The target is a SLAP domain-containing protein from Heyndrickxia.

Target sequence: MQNLQFERAWDKTISEKDRERINNVFLKTNSSTNRGIQFTPLWQAVNHKSELLVTTLIQNFSEQTLIFNNRKLLYFKNNKLIAEHIFSIPNLLVERNTSIPWTFIFPVNSVLQQADLLNGYIEMDEKNN

Starting nanobody (VHH) sequence: QVQLVESGGGLVQPGGSLRLSCAASGFDLEYYDLYWVRQAPGKGPEWLSHMSRDGNTIKYTDSVKGRFTISRDNAKNTLYLQMNSLKPDDTAVYYCVAENYFGPYKGYWGQGTQVTVSS

The predicted pose of the binder on its target:
Amino acid sequence: MQNLQFERAWDKTISEKDRERINNVFLKTNSSTNRGIQFTPLWQAVNHKSELLVTTLIQNFSEQTLIFNNRKLLYFKNNKLIAEHIFSIPNLLVERNTSIPWTFIFPVNSVLQQADLLNGYIEMDEKNN
Amino acid sequence: QVQLVESGGGLVQPGGSLRLSCAASGFDLEYYDLYWVRQAPGKGPEWLSHMSRDGNTIKYTDSVKGRFTISRDNAKNTLYLQMNSLKPDDTAVYYCVAENYFGPYKGYWGQGTQVTVSS
């Protein structure tokens, strides 16, 4: 019922090992009882610019296409807000019943603490966009 | 195996020019964000230039703007830095960096090439 899709640059660059890992996460989380939009964690890192990189499987269990036009995302660890940022990604459309991996880049000025940034999760701020 | 190899450094007099090359193997530069970075002795890294993976965005730090030009040849899988009007303050080890965000974060650095600007 759910479809797993890869954006073109992902499809051309991702290793077979990492593709298999994403597919396994997709299969474990692909349930007909899930609702709404889920952001299933895959990887996190901090780059040389001190940006927080959050790679997630975006899973759309709804009947509507998800778009990222001034969409606020929140990054939590242990129920504590660590970062928040507004994303506009015109090329990212997540159709109904579709899962797609994506990396969200939280700029250094959006990160609210300096350490202990990994192993968190994303939630979408649905109130008033 | 993934590798970046810089070349073209050396000793040059003030006002001179050098062209640095960065040859990539094991991956295609065209899918990566690309940077030139330099590090002078006793100083932190200075990020000089960025070319986005689609080639549409090129940025320079103020200290090199107008003197340095980043470019890429996808057929040769090579990144370049043309450096003109060199000053003693440009003396540093120069590195190319390739970054990929499609999957686990991957950042690749070369070993660097020394540029020395002196009389």

All structures and binding effects described here are computed, not measured.

The predicted effect of G107Q (binder CDR3, numbered sequentially along the chain) on binding is positive. The glycine makes no lasting contact with the target, whereas the glutamine just reaches target H48, and binder E99 gives up its hydrogen bond to that histidine. A polar side chain may suit the edge of this target loop, although so light a contact does not fully explain the gain. The mutant becomes the parent, the design on which further edits are made.

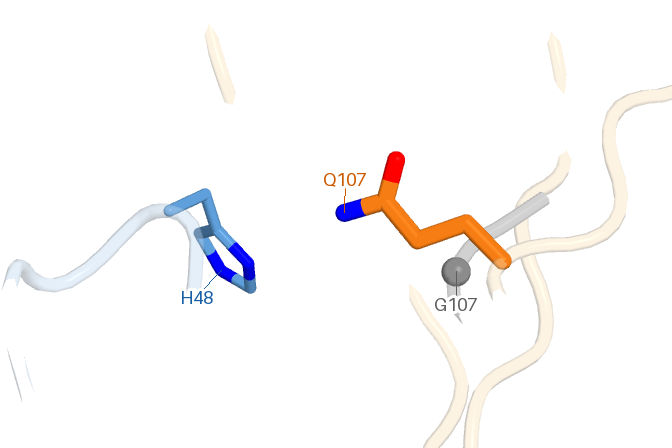
G107Q is shown with target H48, with the old side chain in gray, the new one in orange and the target in blue. Dashes in these pictures mark polar contacts in a single prediction; only those that persist from model to model count as bonds in the text.

Here Y35L+P104L lowers predicted binding. In CDR1, Y35 lies against target H48 and K49, and the shorter leucine retains only H48. In CDR3, L104 still meets target W43 but trades proline's packing against target D18 for a backbone hydrogen bond. Binder Y101 also loses its hydrogen bond to target N47. The cost cannot be assigned to either edit alone, and neither is kept.

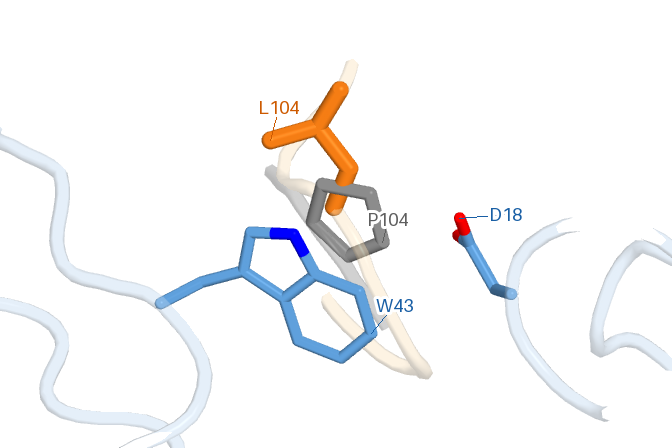
The P104L edit is shown with target D18 and W43.

Against the parent, the Y35R+H50I mutant loses heavily on predicted affinity. R35 packs against target H48 and hydrogen bonds to it, but brings a positive charge close to target K49. In CDR2, I50 loses the histidine's faint contact with K49, while binder Y101 loses its bond to target N47 and its packing against target T103. Charge repulsion is a plausible contributor, though the two edits are not separated. The parent stands.

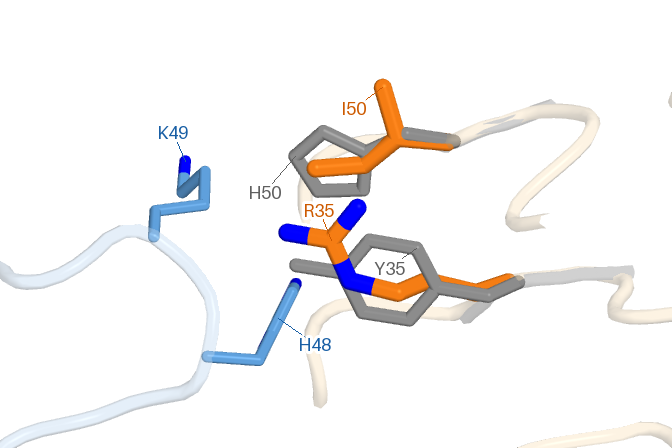
Y35R+H50I is shown with target H48 and K49.

The P104W mutant of the binder is predicted to lose affinity. Like leucine before it, tryptophan keeps contact with target W43 and replaces packing on target D18 with a backbone hydrogen bond. Binder E99 regains its bond to target H48, yet the added bonds bring no net benefit. Proline's compact ring may fit this site better or help hold CDR3 in shape, and it is retained.

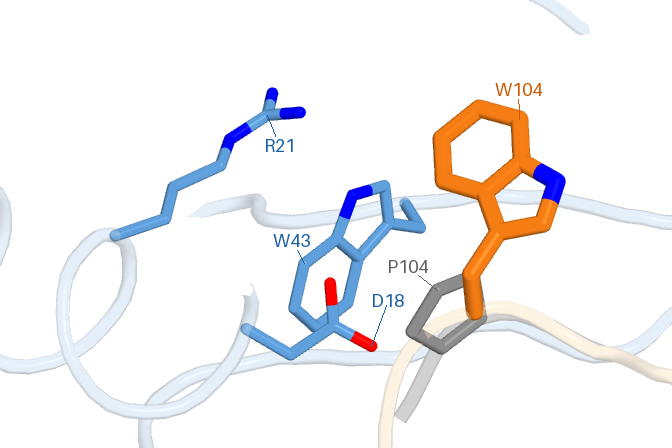
P104W is shown with target D18, R21 and W43.

Y35Q is expected to weaken the complex with the target. Glutamine hydrogen bonds to target H48 but gives up the tyrosine's packing against H48 and K49, and the bond from binder Y101 to target N47 disappears. This single edit suggests that a broad ring against the target loop is worth more than a polar contact with it. The parent keeps Y35.

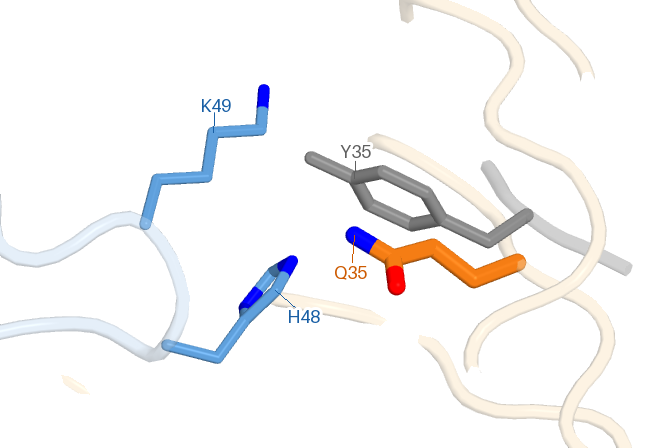
Y35Q is shown with target H48 and K49.

The computed effect of G103L on binding is strongly negative. Binder G103, in CDR3, grazes target W10, W43, T55 and T103, whereas leucine settles against W10 alone. Nearby, binder Y101 gains packing on target N47 but loses it on target T103, and binder E99 bonds to target H48 again. Glycine probably lets the loop lie close to the target, in a space or backbone conformation that accommodates a side chain poorly. The edit is dropped.

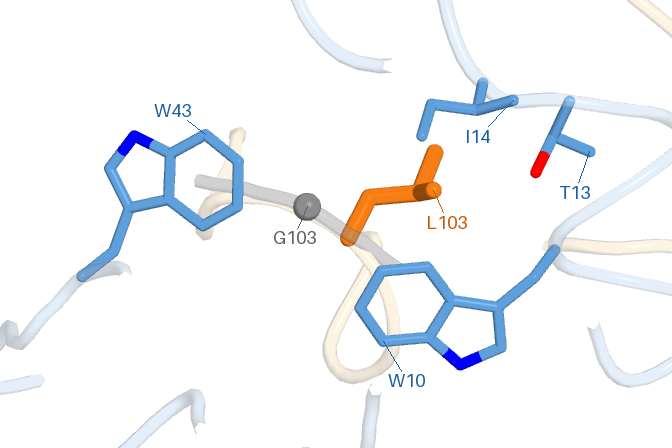
G103L is shown with target W10, T13, I14 and W43.

Here E30M keeps predicted binding about steady. Neither side chain at this CDR1 position makes a persistent contact with the target, which is consistent with the neutral result. Binder Y101 loses its hydrogen bond to target N47 without evident cost, so loss of that bond is unlikely to explain the earlier declines by itself. The parent retains E30.

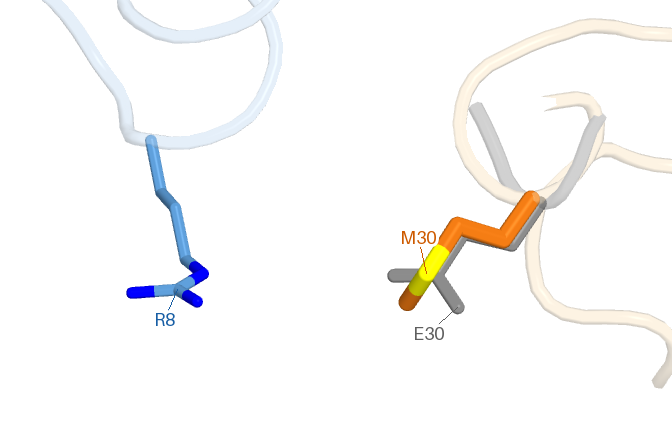
E30M is shown with target R8.

Against the parent, P104G+Y105Q loses by a wide margin on modelled affinity. Binder P104 rests on target D18 and W43, and its CDR3 neighbour Y105 covers target strand residues A45, N47 and L53. Both replacements only skim the surface, the binder shifts, and its Y101 no longer packs against target T103. Removing both rings probably costs buried surface and loop rigidity, in unknown shares. Neither edit is carried forward.

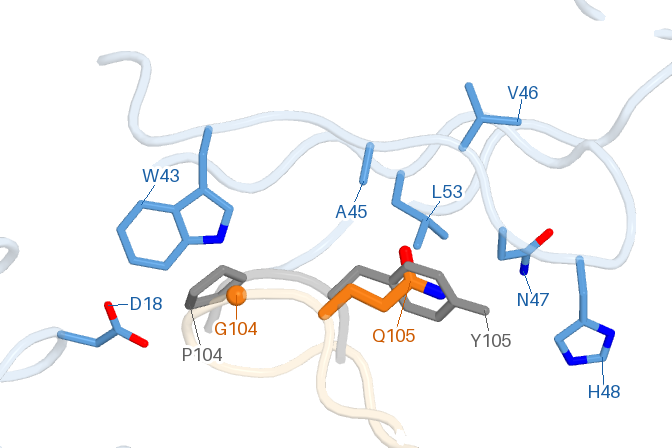
P104G+Y105Q is shown with target residues including D18, W43, A45, N47 and L53.

The Y35A+Y101H mutant loses affinity in the prediction. A35 no longer reaches target H48 or K49. In CDR3, H101 preserves the contact with target L53 and the backbone hydrogen bond to target T103, but loses packing on target T103 and I105 and the bond to target N47. A new salt bridge between binder R53 and target E7 does not compensate. Reduced packing at either position could be responsible, and the parent is unchanged.

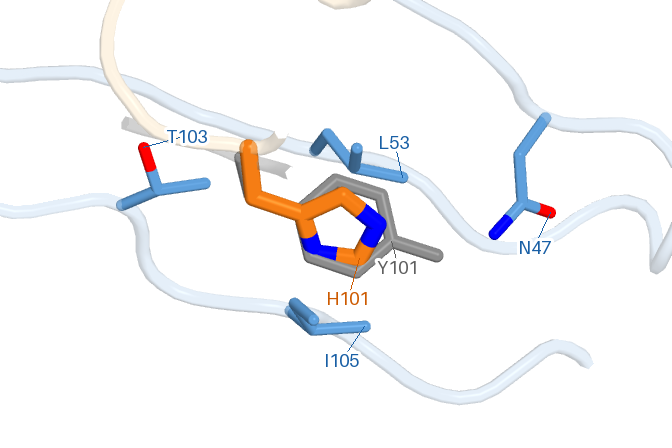
The Y101H edit is shown with target N47, L53, T103 and I105.

E99H+G103M is expected to weaken the complex greatly. In the parent, both CDR3 residues touch the target only lightly, E99 at H48 and G103 around W10 and W43. The mutant cannot be placed reliably on the target, so there are no new contacts to interpret. The result agrees with G103L in disfavouring bulk at binder position 103, but E99H may also contribute. Both edits are discarded.

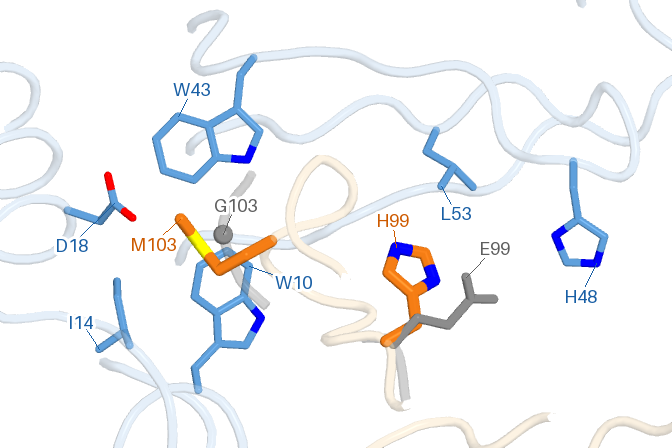
E99H+G103M is shown with target W10, I14, D18, W43, H48 and L53.

The predicted effect of Y32E+E99F on binding is strongly negative. The first edit replaces a CDR1 ring that rests on target T13 with a charged group, and the second puts a large nonpolar ring where glutamate borders target H48. The binding geometry is again too uncertain for contacts to explain the loss. The parent keeps Y32 and E99.

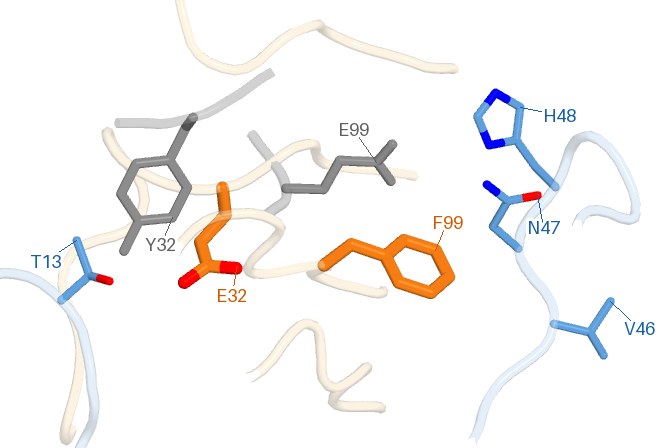
Y32E+E99F is shown with target T13, V46, N47 and H48.

Here Y101F raises predicted binding. Removing the hydroxyl removes this residue's hydrogen bond to target N47, but the ring still lies on target L53 and I105, and the backbone bond to target T103 persists although packing there lessens. Binder E99 now bonds to N47 instead. A purely hydrophobic ring seems to suit these aliphatic strand residues, with the glutamate meeting the asparagine's need for a polar partner. The new parent carries Y101F+G107Q.

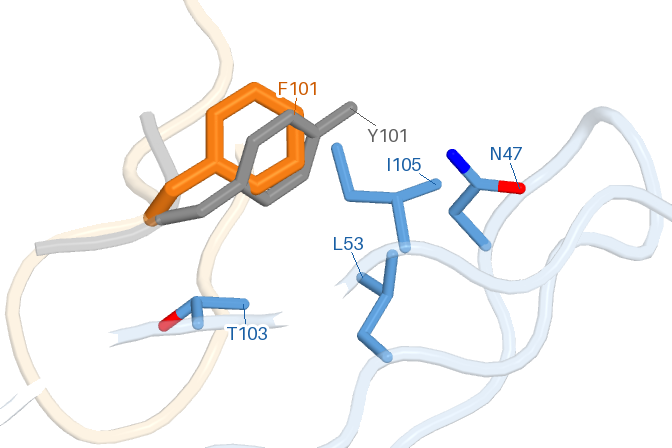
Y101F is shown with target N47, L53, T103 and I105.

Against this parent, the F102I mutant roughly ties on computed affinity. F102, in CDR3, sits against target helix residues A9, W10 and T13. Isoleucine holds those contacts and adds target I14, while binder Y32 loses its packing on T13. The gain and loss may offset each other, and an aromatic ring appears not to be essential here. The edit is not adopted.

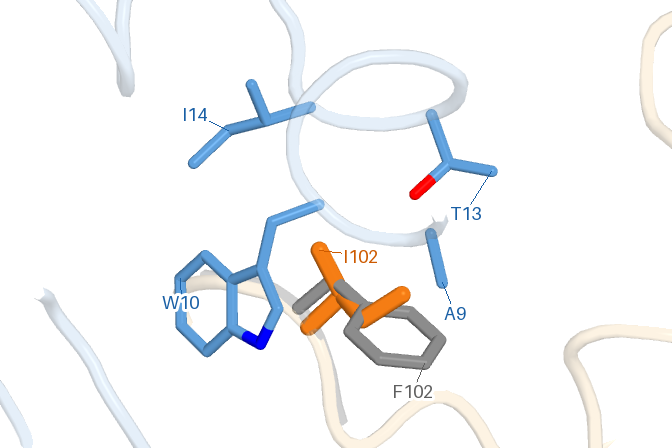
F102I is shown with target A9, W10, T13 and I14.

The E99N mutant suffers a large loss of predicted affinity. In the parent, E99 hydrogen bonds to target N47 and packs against target H48. The shorter, uncharged asparagine merely brushes H48, and a hydrogen bond that binder Q107 now makes to H48 is lost too. The reach of glutamate, and perhaps its charge, appears to support this whole polar cluster. E99 stays.

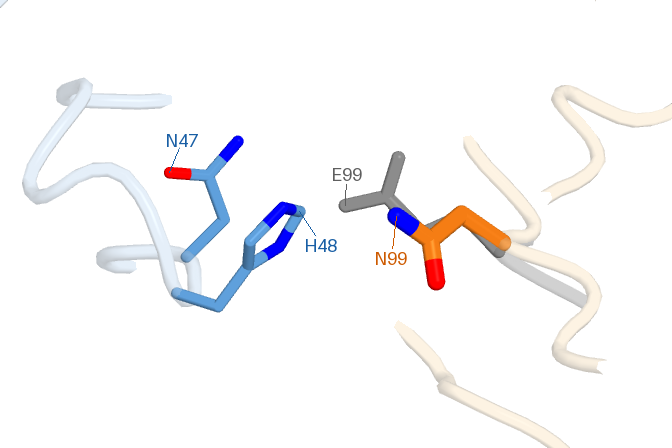
E99N is shown with target N47 and H48.

Y31F+F102Y is expected to strengthen the complex with the target. In CDR1, F31 keeps the tyrosine's packing on target A9, K12 and T13, and lies against target R8 instead of hydrogen bonding to it. Binder E30 gains a salt bridge with R8, possibly because removing the hydroxyl frees the arginine. Y102 covers target A9, W10 and T13 just as phenylalanine does. The contact changes centre on binder position 31, but neither edit is tested alone, so the gain belongs to the pair. Both enter the parent.

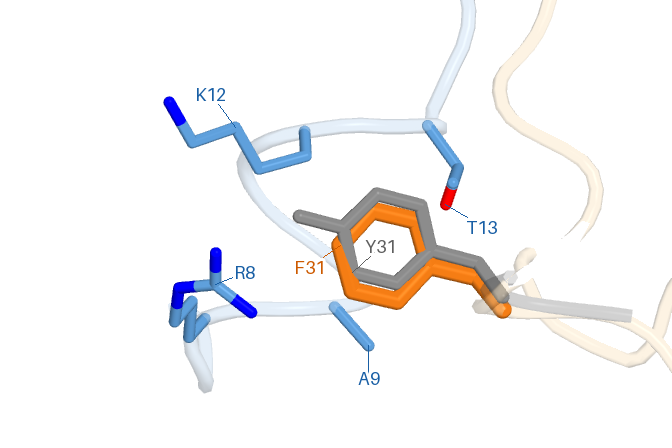
The Y31F edit is shown with target R8, A9, K12 and T13.

The modelled effect of Y102R+G103D on binding is strongly negative. R102 leaves target A9, packs against target W10, T13, I14 and T103, and hydrogen bonds to T13, while D103 finds no stable partner. The binder shifts, gaining contacts from its H50, R53 and F101 to target K49, E7 and A9, respectively. However, binder E99 loses target N47 and H48, and F101 leaves target L53. Charged side chains beside this largely nonpolar patch probably displace CDR3, and the new contacts do not repay the loss. The parent stands.

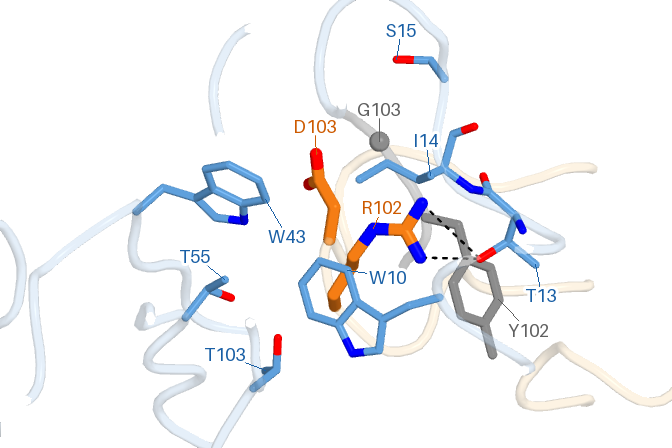
Y102R+G103D is shown with target residues including W10, T13, I14, W43 and T103, with the old binder superimposed on the new pose.

The best design overall is Y31F+Y101F+F102Y+G107Q. It is predicted to bind far better than the starting nanobody, and its interface is modelled with confidence.

Final sequence: QVQLVESGGGLVQPGGSLRLSCAASGFDLEFYDLYWVRQAPGKGPEWLSHMSRDGNTIKYTDSVKGRFTISRDNAKNTLYLQMNSLKPDDTAVYYCVAENFYGPYKQYWGQGTQVTVSS

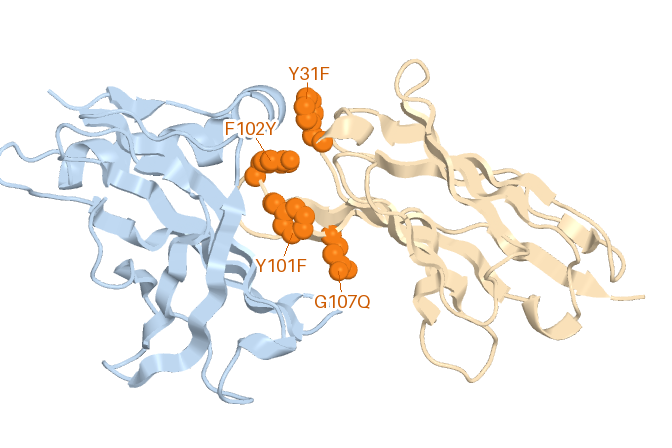
The whole final complex is shown with the target in pale blue, the binder in pale orange and the side chains that differ from the start as orange spheres.

Against this target, the predictions favor an interface carried mainly by a closely fitting, largely hydrophobic CDR3. They favor phenylalanine at binder position 101, against target L53, T103 and I105, and a large uncharged side chain at 102, against target A9, W10 and T13. The best design has tyrosine there, while phenylalanine and isoleucine perform about equally. Binder position 103 is best left as glycine and 104 as proline, next to target D18 and W43. Binder Y105 covers target A45, N47 and L53, although its contribution is never isolated.

Around this core, the predictions favor long polar side chains at target N47 and H48, supplied by binder E99 and Q107, with the rings of binder Y35 and framework W47 against H48. On the target helix, they favor the CDR1 arrangement in which F31 and Y32 provide aromatic packing and E30 pairs with target R8. They disfavor bulk at binder position 103, shortening and neutralizing E99, and replacing Y35 or P104. Paired edits also argue against positive charge near target K49 and charged residues at binder positions 102 and 103. A new hydrogen bond or salt bridge generally fails to restore predicted affinity when it comes at the expense of established packing.